# Fitting a nanobody to a hemerythrin-like protein

How does a binder cover hydrophobic side chains while also satisfying the exposed backbone and charged groups beside them? That is the problem at this site on a hemerythrin-like metal-binding protein from Eubacteriales, where a short loop lies among helices bearing both nonpolar and charged residues.

Target sequence: MFDFKFDWDESLNVGIPFIDEQHQELFSIGRKLEQEILTQCMNADEKYLLKLLCEIREYVTYHFYEEEKLIKELNPHLFEKHKNEHDQFIAWVNSINCGELLQNPQKKLKEIKEGLQKWVFEHILIEDRQVLLVGIESMI

Starting nanobody (VHH): QVQLVETGGGLVQPGGSLRLSCTASGFPVRLYIMTWYRQAPGKQRELVAVIQRDPNRTNYTDSVRGRFTISRDNTKNMVYLQMNSLKPEDTAVYYCNVLLTDSWGQGTQVTVSS

The predicted pose of the binder on its target:
Amino acid sequence: MFDFKFDWDESLNVGIPFIDEQHQELFSIGRKLEQEILTQCMNADEKYLLKLLCEIREYVTYHFYEEEKLIKELNPHLFEKHKNEHDQFIAWVNSINCGELLQNPQKKLKEIKEGLQKWVFEHILIEDRQVLLVGIESMI
Amino acid sequence: QVQLVETGGGLVQPGGSLRLSCTASGFPVRLYIMTWYRQAPGKQRELVAVIQRDPNRTNYTDSVRGRFTISRDNTKNMVYLQMNSLKPEDTAVYYCNVLLTDSWGQGTQVTVSS
């Protein structure tokens, strides 16, 4: 089981300020998930849990929109494939059942964290770097 | 305060060389993709060269490929553009910037004229 922490490090920068800022915010949201899981959700009420899920959904959607605009400009050949991957992840995040989250927060937050960790590893650390950095080389 | 200061421009004859310097303050260049642009009179600003965080990953517009070399010195917080075999068509104001950022310095004038 791959388990990395959402700890931002400067080596994770792609080198584009607004993308790097958005990746940092995604890590910050992931750290909120880790903190709640570590405290076994003892102090998290229903309003906070739903707000956290809403925050994840809204920020992922925002980040994908911004990133897709950039990919369309820099690497249009890969735009459709990348957008399809984004759409699949958004569908998964939107499918998370609020009732199940409120009934068993510890289990559900672990599932959300694991899904976000896998996506961040595959997307931010591998695919975004390749798609964006190769696209930048082609701008000229 | 974030600032980019370009220096090293001047008047040279065709075939000459110039080395442009970009001094950054208020942020570390090592985190970012850095660029040189140029703007000739009456023309739109055009991307000339790019250097990624890995200094061995560079690229150039076709009209300068083989003549210009972009480099970076992260310890001095500087970016450079070595311009060789200069042509009158290279006459422009040259700007450095962080890629996809709309915050420009004054630039440095390069004039290639006999």

All structures and binding effects described here are computed predictions rather than measurements. Numbering is sequential along each chain, not by an antibody scheme, and residues belong to the nanobody unless marked as the target's. Each candidate is made from, and compared with, the best design so far, called the parent.

## The acidic rim and the hydrophobic patch

What happens with Leu31→Tyr in CDR1 and Arg57→Asn in CDR2?

Result: Predicted affinity decreases. In the parent, Leu31 rests against target Glu10 and Arg57 forms a salt bridge with target Glu137. Neutral asparagine cannot keep that charge pair, a possible cost, but the candidate has no reliable pose to inspect.

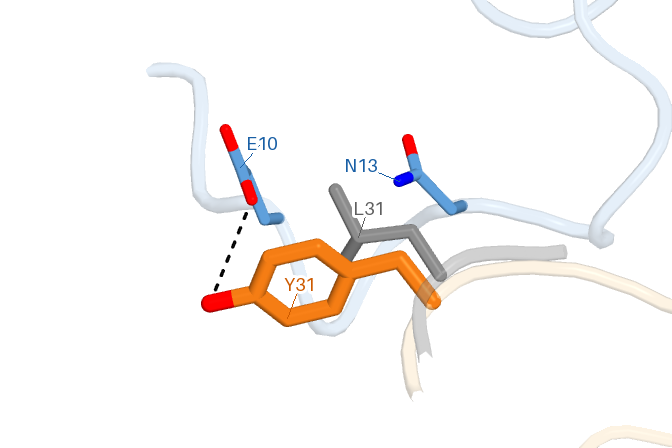
Leu31→Tyr beside target Glu10 and Asn13, with the old side chain gray, the new one orange and target residues blue. In every panel, a dashed line is a polar contact in that particular model; the text counts only contacts that most of the models share.

What about Asn59→Ile in CDR2 with Leu99→Arg in CDR3?

Result: The pair is expected to reduce affinity greatly, and its placement is uncertain. Leu99 normally covers target Ile136 and Met139, a poor environment for a charge. Isoleucine also lacks the amide with which Asn59 can hydrogen-bond to the backbone of target Glu137.

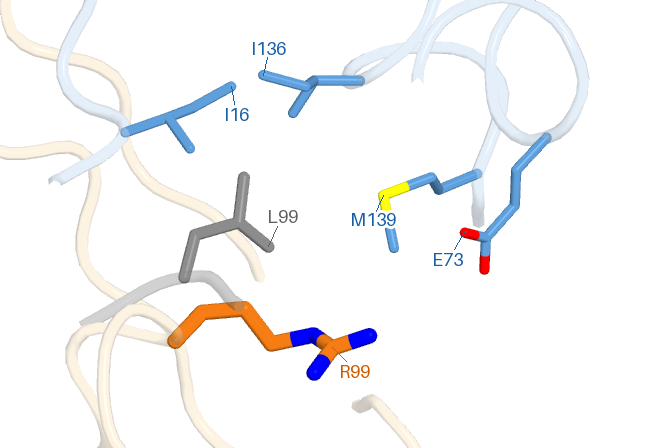
Leu99→Arg overlaid on the parent's pose, near target Ile16, Glu73, Ile136 and Met139.

How does Tyr32→Met in CDR1 fare alongside Leu99→Tyr?

Result: Predicted affinity falls steeply, with no dependable binding geometry. Methionine removes the ring that lies over target Gly15 and Pro17, while tyrosine may be too bulky for the space Leu99 occupies.

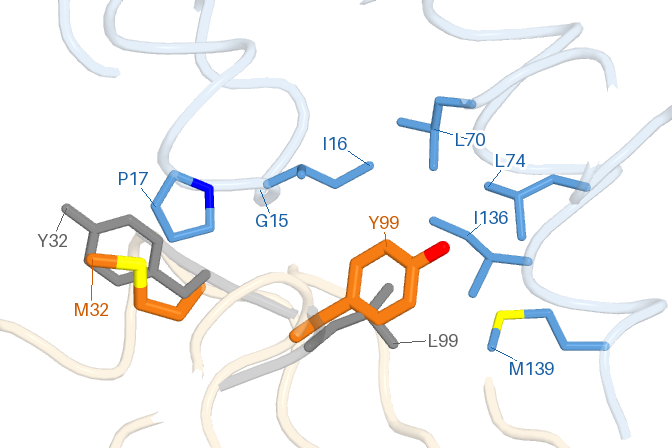
Leu99→Tyr and Tyr32→Met overlaid on the parent's pose, near target Gly15, Pro17, Ile136 and Met139.

What follows from Ile33→Val in CDR1 and Leu99→Glu?

Result: A large decrease in affinity is predicted, and the pose is unresolved. Ile33 contacts target Gly15 and Ile136, which valine may reach less well. Glutamate would probably have to shed water against a nonpolar patch, an expensive exchange.

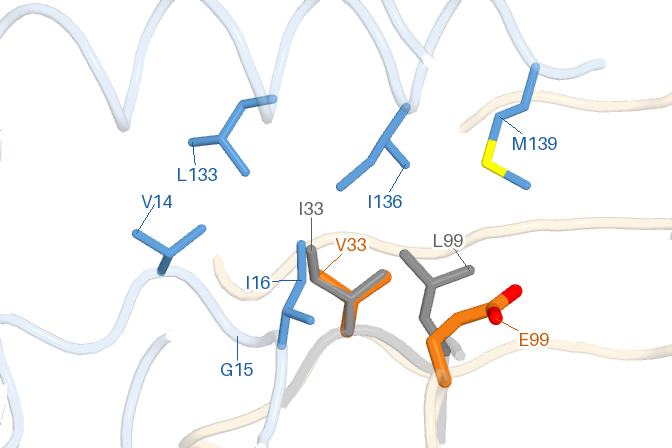
Leu99→Glu and Ile33→Val overlaid on the parent's pose, near target Gly15, Ile16, Ile136 and Met139.

And Tyr32→Phe with Leu100→Tyr in CDR3?

Result: Predicted affinity drops sharply. Phenylalanine keeps the ring at 32 but loses its hydroxyl, while tyrosine brings a larger, partly polar group to where Leu100 meets target Ile16 and Leu70. Without a trustworthy pose, either could be responsible.

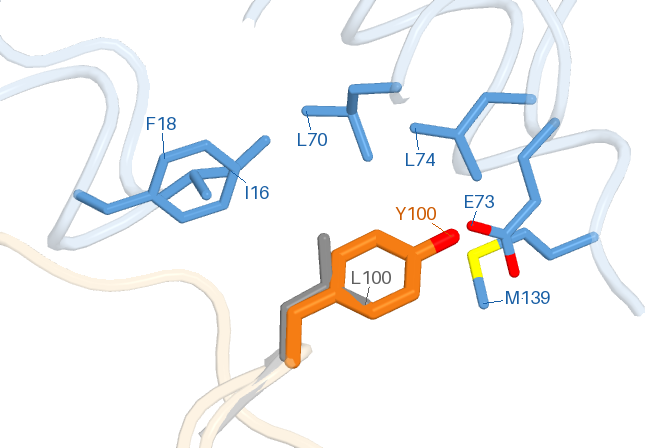
Leu100→Tyr overlaid on the parent's pose, near target Ile16, Phe18, Leu70 and Leu74.

What do Arg30→Ile and Leu31→Phe in CDR1 do together with Leu99→Ile?

Result: Predicted affinity is essentially unchanged, so the parent stays. Arg30's salt bridge to target Glu10 disappears, as does Arg53's hydrogen bond to that residue's backbone. In possible compensation, Phe31 adds packing and a backbone hydrogen bond with target Asn13, and Ile99 reaches target Ile16 while retaining Leu99's partners.

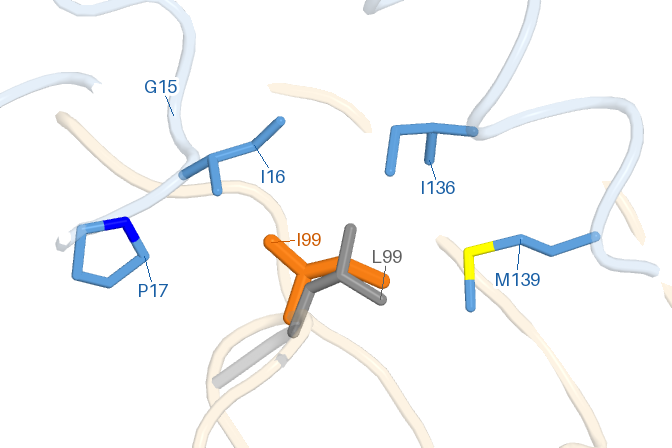
Leu99→Ile among target Ile16, Ile136 and Met139.

Where do Ile33→Gln and the CDR3 mutation Thr101→Tyr lead?

Result: They are expected to reduce affinity substantially, and no clear pose emerges. Glutamine puts a polar amide where Ile33 touches target Ile136. Thr101 only grazes target Pro17, so it has little contact to lose, though a large ring might not fit.

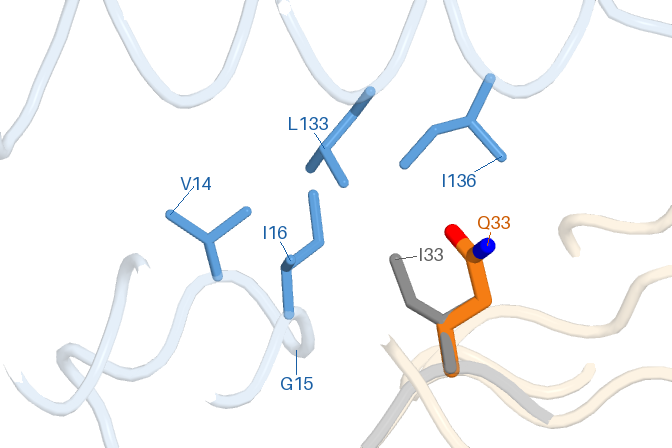
Ile33→Gln overlaid on the parent's pose, near target Val14, Gly15 and Ile136.

## CDR2 and the target's C-terminal helix

What should we expect from Gln52→Glu in CDR2 and Leu100→Gly?

Result: Predicted affinity decreases greatly, leaving the geometry in doubt. Gln52 hydrogen-bonds to the backbone of target Leu133, and charged glutamate cannot act as a donor there. Glycine removes the side chain that covers target Ile16 and Leu70.

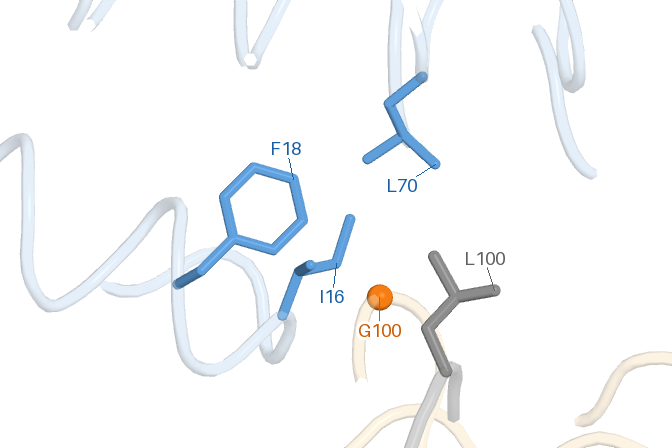
Leu100→Gly beside target Ile16, Phe18 and Leu70.

How does the interface respond to Arg30→Gly with Val50→Pro and Arg57→Thr in CDR2?

Result: Much lower affinity is predicted, with no settled pose. The arginines that pair with target Glu10 and Glu137 are gone. Proline, which lacks a backbone NH, may also distort the strand where Val50 meets target Ile140.

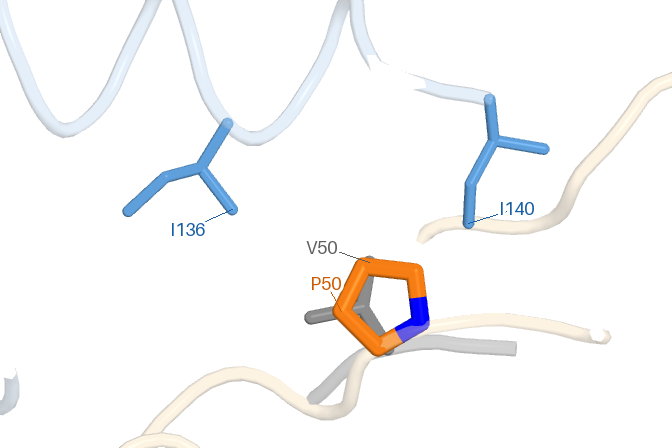
Val50→Pro overlaid on the parent's pose, near target Ile136 and Ile140.

What if the mutations are Leu31→Lys, Gln52→Glu and Arg57→Lys?

Result: Predicted affinity declines steeply. The lysines could in principle pair with target Glu10 and Glu137, but no reliable pose supports this. Glutamate at 52 may both forfeit the bond to target Leu133 and repel target Glu137.

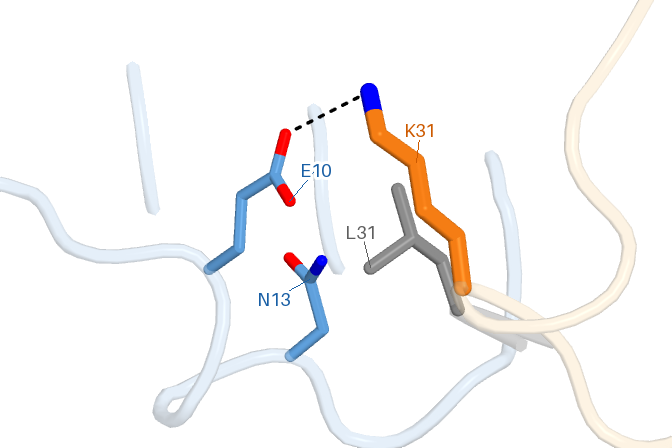
Leu31→Lys beside target Glu10 and Asn13.

## The target loop and its flanking helices

How do Tyr32→Phe and Leu99→Gln compare with the parent?

Result: They are expected to reduce affinity greatly, and the complex is poorly defined. A ring remains available for target Pro17, but even a neutral amide may be too polar for target Ile136 and Met139. The missing hydroxyl at 32 could also matter.

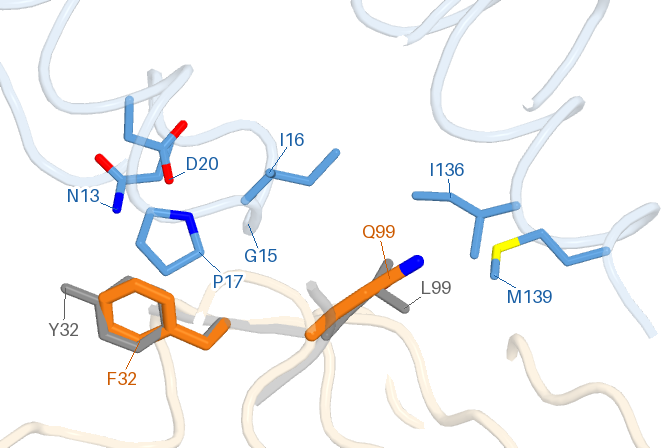
Tyr32→Phe and Leu99→Gln overlaid on the parent's pose, near target Pro17, Asp20, Ile136 and Met139.

What comes of Leu31→Lys and Gln52→Glu with Asp54→Asn in CDR2?

Result: Predicted affinity falls far below the parent's, without a credible pose. Asp54 has no stable contact to lose. Suspicion therefore rests on the recurring pair at 31 and 52, which alters the residues facing target Glu10 and Leu133.

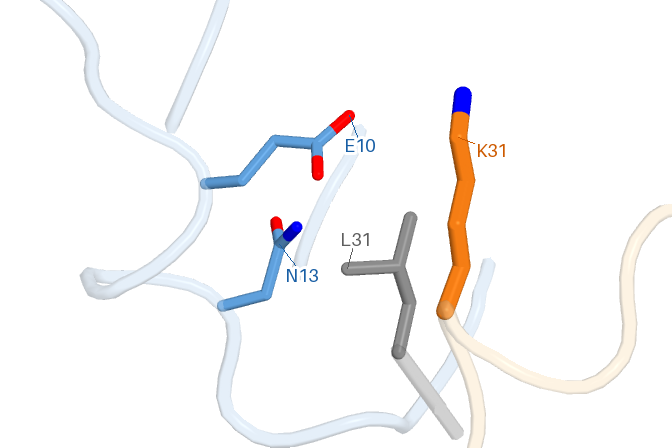
Leu31→Lys with target Glu10 and Asn13.

And Leu31→Gln, Ile33→Val and Asn59→Gln?

Result: A large loss of affinity is predicted. These mutations could disturb packing on target Glu10 and Ile136 and misalign the hydrogen bond to target Glu137, but the pose is too uncertain to tell.

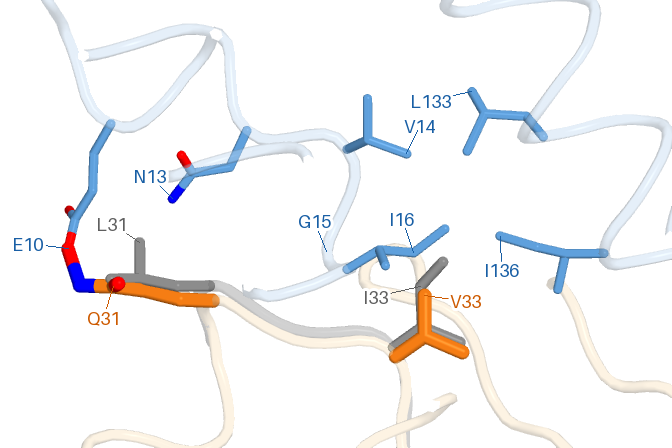
Ile33→Val and Leu31→Gln near target Glu10, Asn13, Gly15 and Ile136.

What happens with Arg53→Gln in CDR2 and Leu99→Val?

Result: Predicted affinity increases greatly, and this candidate becomes the parent. Gln53 keeps the hydrogen bond to the backbone of target Asn13 and removes a positive charge near target Arg129, though it gives up arginine's other contacts.

Val99 touches target Ile16 and Ile136, whereas leucine touches target Ile136 and Met139. A compact, branched side chain may sit more comfortably between loop and helix, but neither mutation is tested alone.

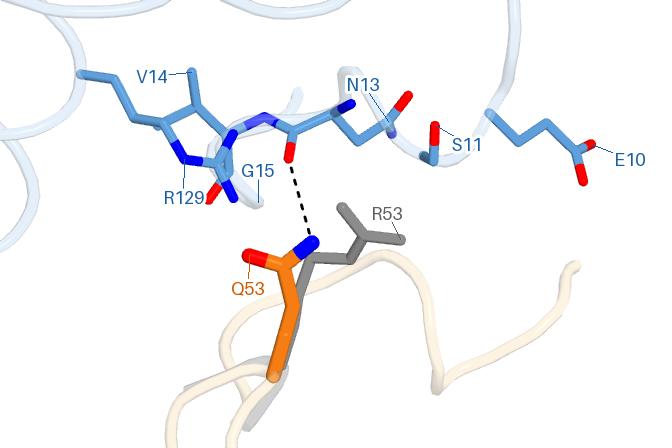
Arg53→Gln near target Glu10, Asn13, Gly15 and Arg129.

What about Pro28→Leu and Arg30→Gln in CDR1, with Asn59→Lys?

Result: The combination is expected to enhance affinity and is carried forward. Neither Leu28 nor Gln30 holds a steady contact, so the salt bridge to target Glu10 appears dispensable. Lys59 stays against target Ile140 but loses the hydrogen bond to target Glu137.

Elsewhere, Gln53 gains a hydrogen bond to target Arg129, Arg57 settles against target Glu137, and framework Thr61 replaces Val50 against target Ile140. These adjustments may outweigh the losses.

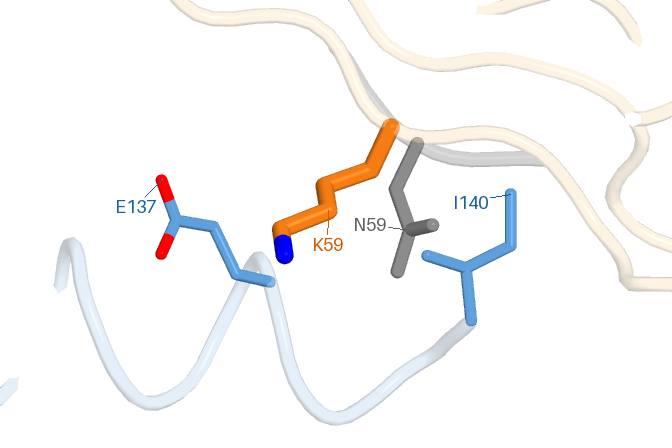
Asn59→Lys beside target Glu137 and Ile140.

How does this parent respond to Leu31→Phe and Ile33→Gln?

Result: Predicted affinity decreases sharply. Phe31 preserves leucine's contacts. Gln33 keeps the main-chain bond to target Gly15 and adds hydrogen bonds to the backbone of target Val14, Leu132 and Val134, but leaves target Ile136.

Gln52 also loses its bonds to target Leu133 and Glu137, and Gln53 its bond to target Arg129. The new polar contacts apparently do not repay the lost packing and disturbed neighbours.

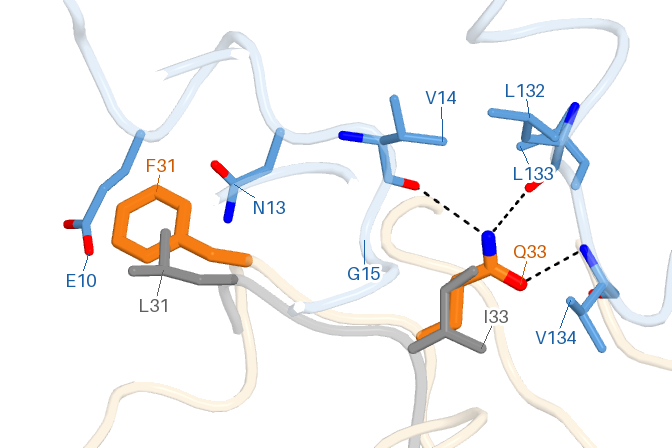
Ile33→Gln and Leu31→Phe near target Glu10, Val14, Gly15, Leu132 and Val134.

What follows from Gln53→Arg with Val99→Phe?

Result: The pair is expected to reduce affinity greatly. Arg53 lies along the target loop and bonds to the backbone of target Ser11 and Asn13, but exchanges a hydrogen bond with target Arg129 for a close like charge. Phe99 loses valine's contact with target Ile16, and framework Leu47 and Thr61 part from target Met139 and Ile140, respectively. The ring may be wedging the surfaces apart.

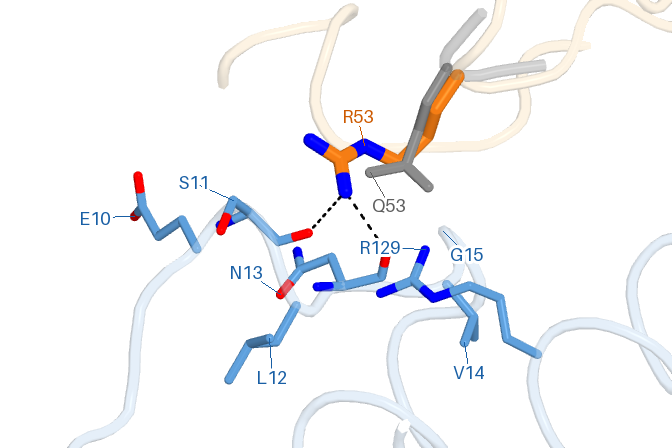
Gln53→Arg near target Ser11, Asn13, Gly15 and Arg129.

What follows from Gln53→Arg with Gln52→Met?

Result: Predicted affinity increases, and both mutations are kept. Met52 trades glutamine's hydrogen bonds for packing against target Ile136 and Glu137, a surface its flexible, nonpolar chain may follow well. Arg53 makes the same contacts as in the preceding candidate, still close to target Arg129. This points toward Phe99 as the liability there, and cautions against crediting the earlier gain to charge removal.

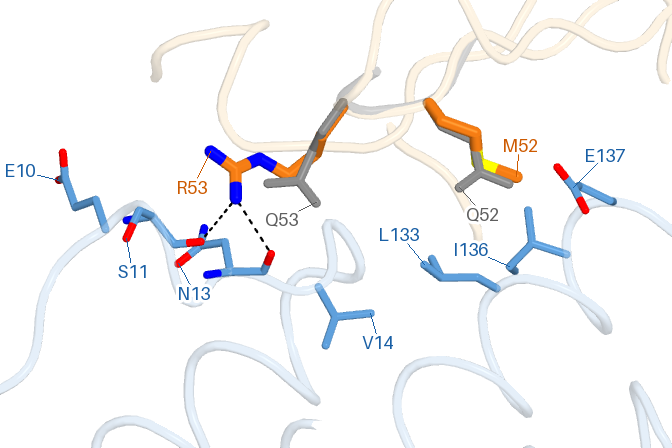
Gln53→Arg and Gln52→Met near target Ser11, Asn13, Ile136 and Glu137.

## The whole interface

The best design carries Pro28→Leu, Arg30→Gln, Gln52→Met, Asn59→Lys and Leu99→Val, with position 53 back at arginine. Its modelled interface is confident, and its predicted affinity is far above that of the start.

Final sequence: QVQLVETGGGLVQPGGSLRLSCTASGFLVQLYIMTWYRQAPGKQRELVAVIMRDPNRTKYTDSVRGRFTISRDNTKNMVYLQMNSLKPEDTAVYYCNVVLTDSWGQGTQVTVSS

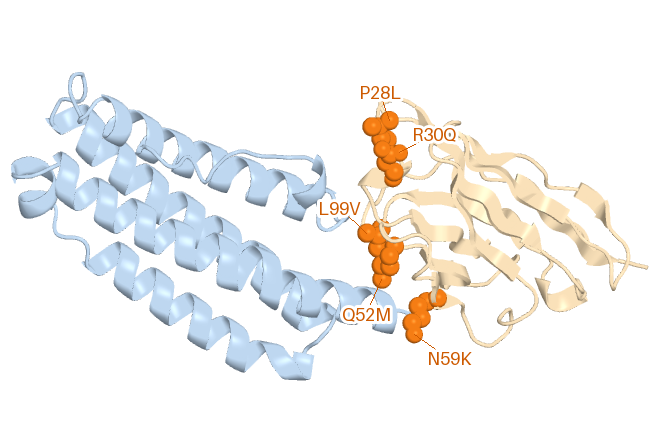
The final complex, with the target pale blue, the nanobody pale orange and side chains that differ from the start as orange spheres.

What, then, does this target want? The predictions favor an aliphatic centre: Ile33 against target Gly15 and Ile136, Val99 between target Ile16 and Ile136, and Leu100 reaching target Leu70. Leucine and isoleucine also appear tolerated at 99. Along the target loop, they favor Tyr32 over target Pro17, main-chain hydrogen bonds from 31 and 33, and a donor such as arginine or glutamine at 53. Along the C-terminal helix, they favor nonpolar Met52, with positive Arg57 and Lys59 beside target Glu137 and framework residues covering target Met139 and Ile140.

The predictions disfavor candidates with charged, polar or aromatic residues at 99, glutamine or valine at 33, glutamate at 52, or glycine or tyrosine at 100. Because every candidate combines mutations, these preferences are inferences from patterns, and the best supported is to keep position 99 aliphatic.